# Shaping a nanobody against a transposase

The target is a transposase from Pseudomonadota, possibly a single domain of it.

Target sequence: MARPLRFEFAGALYHVTSRGDGREDIFCAVGDRRVFIDVLAGVWGRFNWIIHAYCLMTNHYHLLVEIPDGNLSKGMRELNGVYTQRFNRVYQRVGHVFQGR

Starting nanobody, numbered sequentially along the chain: QVQLQESGGGLEQPGGSLRLSCATSGVDFDDYLIGWYRQAPGKQRELVATFLRGGKTLYADFVEGRFTISRDNAKNTVYLQMNGLRPEDTAVYYCHALELPPGSGRGYFYWGQGTQVTVSS

Backbone model:
Amino acid sequence: MARPLRFEFAGALYHVTSRGDGREDIFCAVGDRRVFIDVLAGVWGRFNWIIHAYCLMTNHYHLLVEIPDGNLSKGMRELNGVYTQRFNRVYQRVGHVFQGR
Amino acid sequence: QVQLQESGGGLEQPGGSLRLSCATSGVDFDDYLIGWYRQAPGKQRELVATFLRGGKTLYADFVEGRFTISRDNAKNTVYLQMNGLRPEDTAVYYCHALELPPGSGRGYFYWGQGTQVTVSS
Repeated sequence: MARPLRFEFAGALYHVTSRGDGREDIFCAVGDRRVFIDVLAGVWGRFNWIIHAYCLMTNHYHLLVEIPDGNLSKGMRELNGVYTQRFNRVYQRVGHVFQGR
Repeated sequence: QVQLQESGGGLEQPGGSLRLSCATSGVDFDDYLIGWYRQAPGKQRELVATFLRGGKTLYADFVEGRFTISRDNAKNTVYLQMNGLRPEDTAVYYCHALELPPGSGRGYFYWGQGTQVTVSS
């Protein structure tokens, strides 16, 4: 049995969310969630993130993440941006997928 | 239920080698990303190496080609071969697993108990 993580609070845990622009779906098929996780894994490795949990809804997602190197905004920009490019290509869309910038 | 059990840590001299093992159960390697983190005294936990989807691998820059992640699907075991050990590699090494979709659309990051690696002259 894997033991619970020994909680050494090295820094703040972040609960982050991103929501579809205009409450539109961001995950339309099972494959879209897999693509999102592929993109997340790249960000996770590149920015030294520690992912504790995720929840991929239909029109938004939640991450529970530790950011040891203080690069949350930069990593989030890459995550949402790369996923947007792939989503727009698959569904022949243009413009923003996520609300806000 | 996901279970991760590390072994293979120990005391080693600089330049030496160790092989860490992470025995897994409740884990289908197609459904999880599995890898290694470490935590040195007084430092934050940092990624060492991990499998990515499609059998690709990712290594932290400090590894500098010295460590190799591998797996044996028949034994449900992931390995970290550590060569050219240095004093700065002294840390507790943790196996981790991240659940992949589809499933419930939710996934958790699982940790083992850790195995101590000590490198000293």

All structures and binding effects here are computed, not measured.

## CDR3 along the target's strands

The binder's F109, in CDR3, packs against target W44, I51 and H52 and pairs its backbone with H52. Does F109L tighten or loosen the modelled complex?

Prediction: It tightens it, and this variant becomes the current lead. Leucine keeps the hydrogen bond and the packing on I51 and H52. It leaves W44, which binder T50 now reaches, so a smaller hydrophobic side chain may let the surfaces settle together.

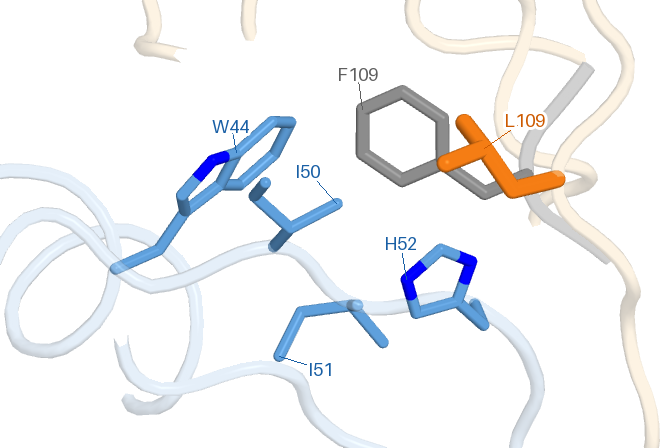
F109L beside target W44, I50, I51 and H52, with the old side chain gray, the new one orange and target residues blue. In every panel, a dashed line is a polar contact in that particular model; the text counts only contacts that most of the models share.

Also in CDR3, L100 rests on target I37, P101 on R33, I37 and Y54, and Y108 on A53. Is it true that L100M+P101R+Y108V would impair recognition?

Prediction: No, recognition improves, giving a new lead. Methionine spans target I37, A41 and Y54, while R101 and V108 make only glancing contacts. Binder P102 gains target R34, and L98 loses W44 and Y54. Methionine's flexible reach may help, but the mutations cannot be credited separately.

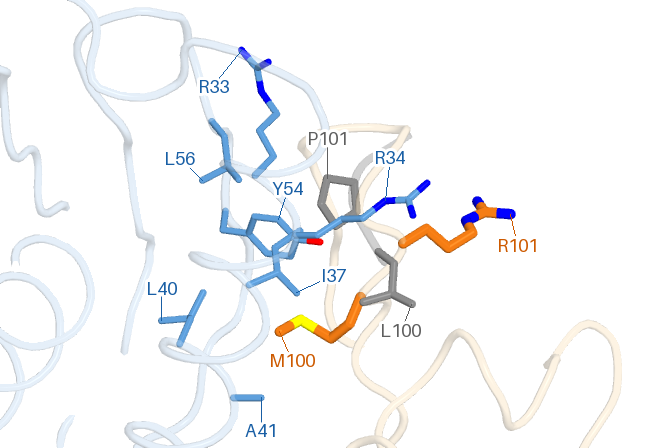
L100M and P101R near target R33, I37, A41 and Y54.

## CDR2 and the backbone of CDR3

K56, in the binder's CDR2, has no lasting contact with the target. What does K56R do to binding?

Prediction: Binding is about unchanged, and the lead stays. Arginine keeps the positive charge and likewise finds no partner.

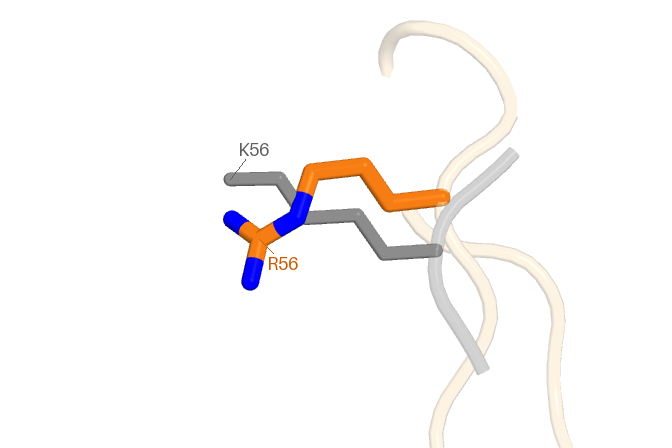
K56R, with no target residue near enough to draw.

The binder's E99, in CDR3, hydrogen-bonds through its backbone to target Y54. Is the modelled complex tighter or looser with E99I?

Prediction: Looser, so the mutation is dropped. The hydrogen bond survives, and binder Y37 and L98 even gain packing on target W44 and Y54, respectively. The contacts do not explain the loss.

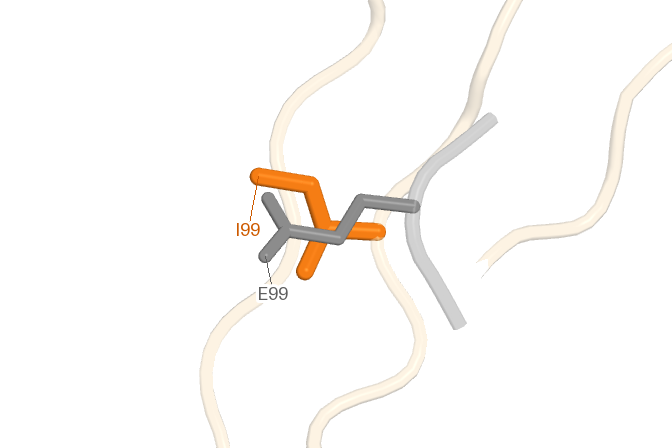
E99I, with no target residue within drawing range.

Binder L58, in CDR2, lies against target G45, and G107, in CDR3, pairs its backbone with target Y54. Would L58D+G107A impair recognition?

Prediction: Yes, severely, and the lead is retained. No reliable bound arrangement emerges. Either a charge against the target's helix or a methyl group beside its strand could be responsible.

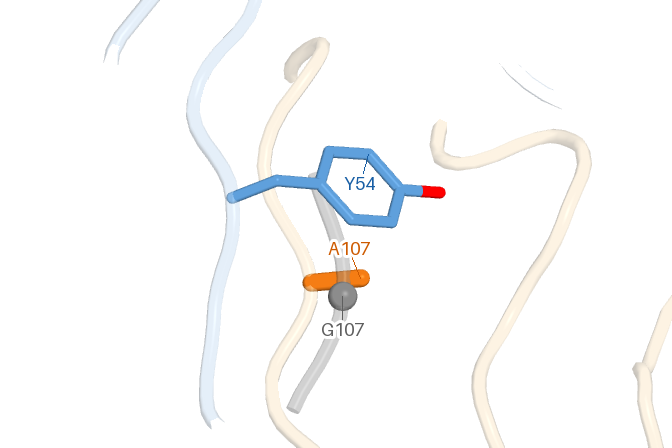
G107A next to target Y54.

Binder E99 and G107 both hydrogen-bond to target Y54, while L109 sits on I51 and H52. How does E99Q+G107F+L109W affect binding?

Prediction: It greatly impairs binding and is discarded. The model cannot place this variant with confidence. The added aromatic rings may crowd the paired backbones, though no single mutation can be blamed.

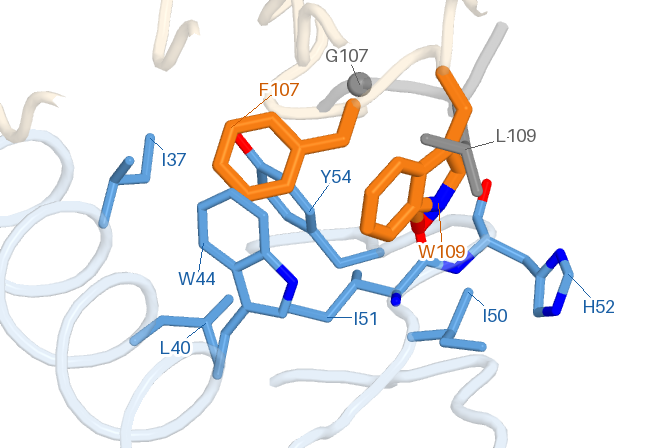
G107F and L109W among target W44, I51, H52 and Y54.

Take binder G107 alone, with its backbone bond to target Y54. Does G107A tighten or loosen the computed complex?

Prediction: It loosens it, and glycine stays. Alanine keeps the bond and adds packing on Y54, so more contact is not necessarily better. The site probably needs glycine's small size or backbone freedom. The loss is milder than with L58D+G107A, suggesting that aspartate added to that damage.

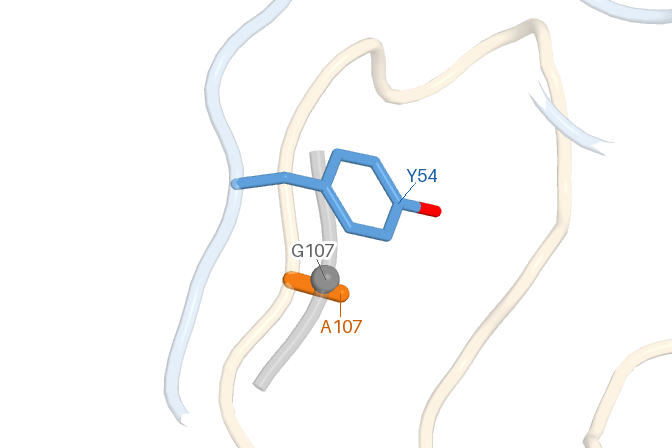
G107A on its own, beside target Y54.

## The loops facing the target's helix

L33, in the binder's CDR1, packs on target A41 and W44. True or false: L33G would impair recognition?

Prediction: False; recognition improves, and this is the new lead. Glycine only grazes W44, but binder L52 now meets A41, and M100 trades Y54 for W44. Removing the side chain apparently lets its neighbors close in on the helix.

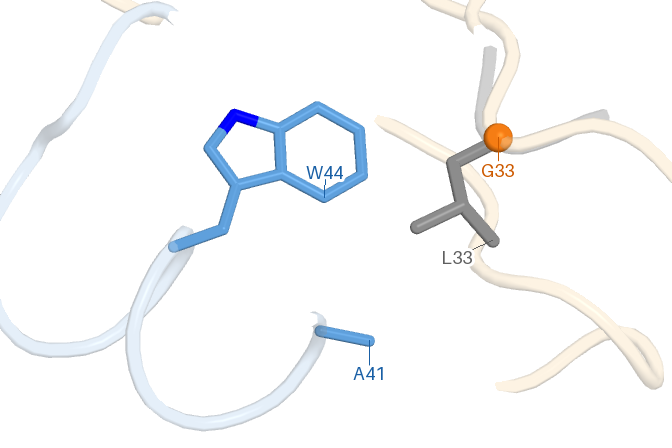
L33G opposite target A41 and W44.

In CDR3, R101 brushes target I37 and Y54, P102 packs on R34, and G105 pairs its backbone with L56. What does R101V+P102W+G105F do to binding?

Prediction: It impairs binding sharply, so the lead holds. Valine just reaches target Y54, tryptophan covers V30, G31 and R34, and phenylalanine meets R33 while keeping the backbone bond. These contacts do not account for the drop; losing proline and glycine may disturb the loop's shape.

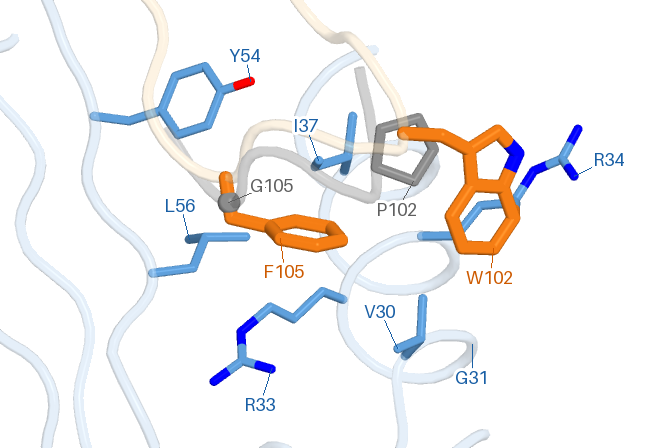
P102W and G105F near target V30, G31, R33, R34 and L56.

Binder I34 in CDR1 and K56 in CDR2 have no persistent target contacts, and G103 in CDR3 skims target V30. Does I34V+K56R+G103S make the modelled complex tighter or looser?

Prediction: Tighter, and all three are carried forward. V34 still stays clear of the target, R56 lightly touches D38, and S103 brushes V30 and R33. K56R was neutral in an earlier lead, so the others may matter more, but these faint contacts settle little.

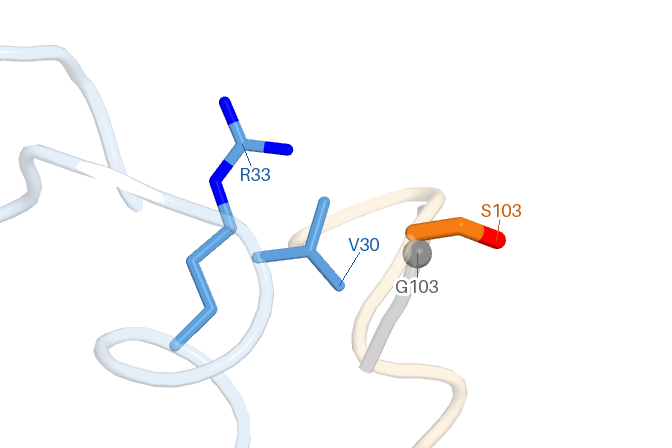
G103S near target V30 and R33.

In CDR2, T50 packs on target W44, and L52 on A41 and W44; in CDR3, G107 bonds to the backbone of Y54. Is it true that T50R+L52N+G107D would impair recognition?

Prediction: True, and drastically; the variant is set aside. It yields no dependable complex. Polar groups against a hydrophobic patch and a side chain at position 107 are both plausible causes.

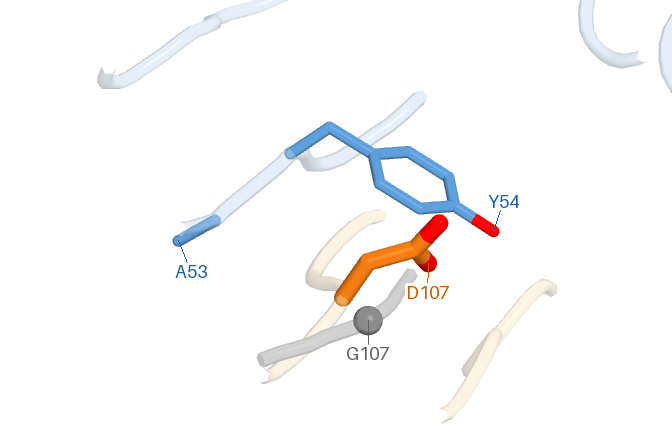
G107D, overlaid on the earlier design's pose, beside target A53 and Y54.

The binder's S104, in CDR3, makes no stable target contact. How does S104R affect binding?

Prediction: It leaves binding essentially unchanged and is not adopted. Arginine also goes unpartnered, probably facing solvent, while binder R53 loses its packing on target R34.

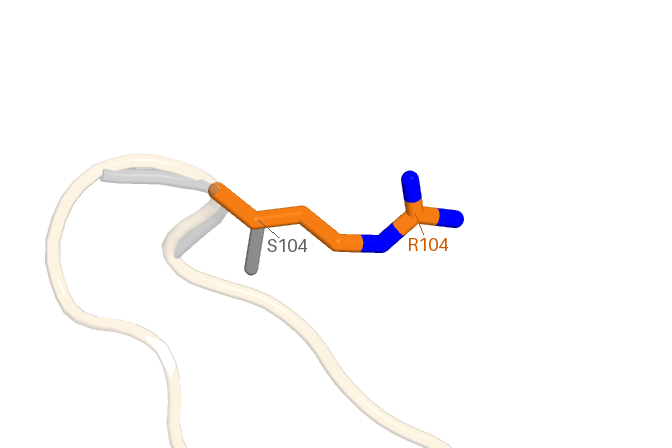
S104R, with no target residue close enough to show.

## Across helix and strand

Binder Y32, in CDR1, has no regular contact with the target, and L58, in CDR2, now only skirts target A41 and G45. Does Y32D+L58A tighten or loosen the modelled complex?

Prediction: It tightens it, making a new lead. D32 stays off the target and A58 just touches G45. Binder R53 shifts its packing from target R34 to I37 and A41, L98 moves from Y54 to W44, and L47 loses its hydrogen bond to N48. Less bulk may allow better seating on the helix, though neither mutation is isolated.

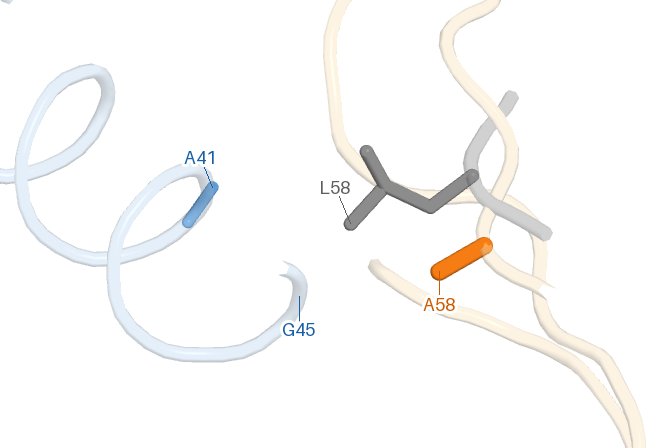
L58A near target A41 and G45.

Binder G33 grazes target W44, and G107 pairs with the backbone of Y54. Would G33Y+G107S impair recognition?

Prediction: It would, heavily, and both glycines remain. No convincing placement is found. Tyrosine may obstruct the space that L33G opened, and serine may crowd the strand.

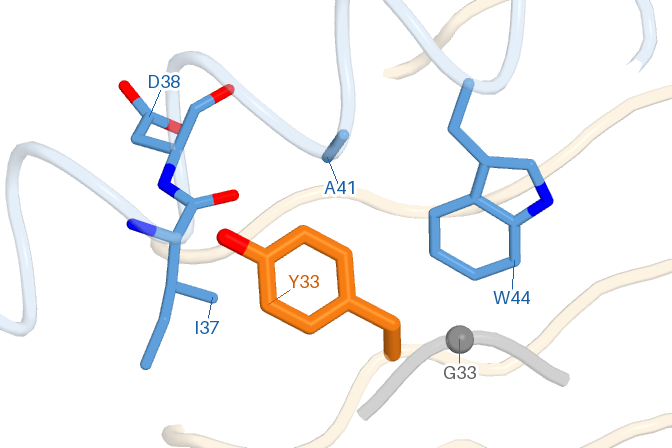
G33Y facing target I37, D38, A41 and W44.

Consider again binder G107, hydrogen-bonded to target Y54. What does G107V do to binding?

Prediction: It impairs binding profoundly, and the lead is kept. This mutation alone leaves the model without a trustworthy complex. Branched valine fares worse than alanine did, consistent with very little room here.

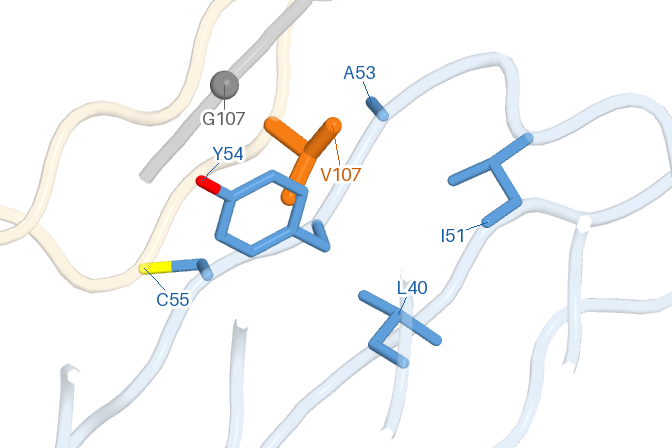
G107V, overlaid on the earlier design's pose, among target L40, I51, A53, Y54 and C55.

In CDR2, R53 forms a salt bridge with target D38 and packs on I37 and A41, close to the similarly charged R34. In CDR3, P102 rests on target R34 and I37. Is the computed complex tighter or looser with R53L+P102Y?

Prediction: Much looser, so neither is kept. Leucine packs on target I37 and D38 but cannot form the salt bridge, which binder R56 takes up. Tyrosine packs on and hydrogen-bonds to R34, while binder M100 loses target L40 and S103 loses a backbone hydrogen bond to R33. Losing either arginine's charge or proline's rigidity could be the cause.

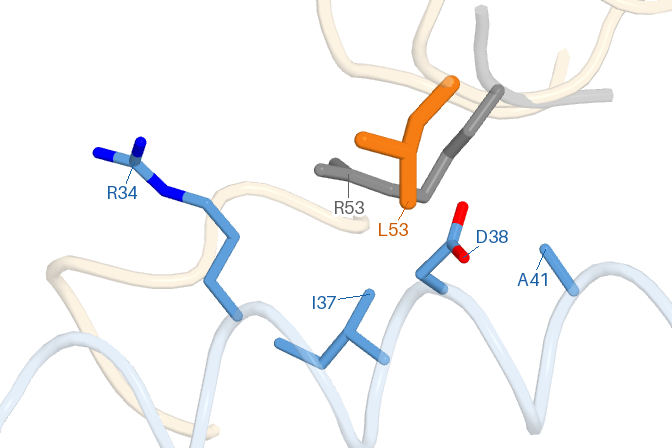
R53L near target R34, I37, D38 and A41.

## What this target wants

The best design carries Y32D+L33G+I34V+K56R+L58A+L100M+P101R+G103S+Y108V+F109L. It is predicted to bind far better than the start, with a confidently modelled interface.

Final sequence: QVQLQESGGGLEQPGGSLRLSCATSGVDFDDDGVGWYRQAPGKQRELVATFLRGGRTAYADFVEGRFTISRDNAKNTVYLQMNGLRPEDTAVYYCHALEMRPSSGRGVLYWGQGTQVTVSS

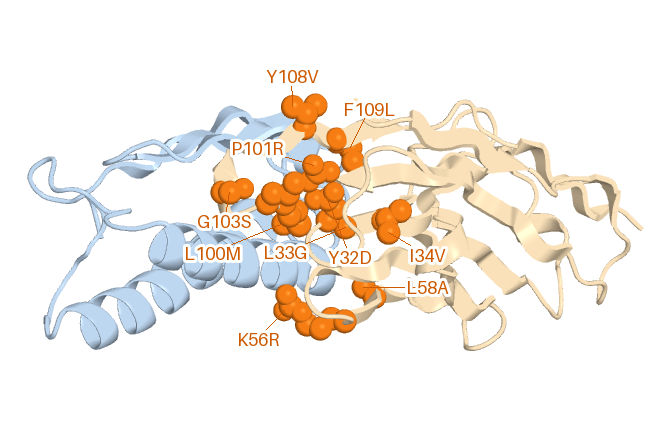
The final complex, with the target pale blue, the binder pale orange and side chains changed from the start as orange spheres.

The predictions favor a CDR3 that lies along the target's strands, with backbone hydrogen bonds from binder E99 and G107 to target Y54, G105 to L56, and L109 to H52. Glycine is preferred at 107, where every variant with a replacement fares worse. Leucine suits 109 better than phenylalanine, and glutamate suits 99 better than isoleucine.

On the helix, they favor largely hydrophobic packing around target W44, supplied by binder T50, L52, H96, L98 and M100, with a hydrogen bond from framework Y37. Methionine at 100 also covers target I37, L40 and A41. Binder R53 offers target D38 a positive charge, and R56 bonds to that residue's backbone.

The predictions also favor leaving room, with glycine at binder position 33 and, less certainly, alanine at 58. They argue against any side chain at 107 and, from combined mutations only, against charged or more polar residues at 50 and 52, aspartate at 58, losing R53, and aromatic rings at 33, 102 or 105.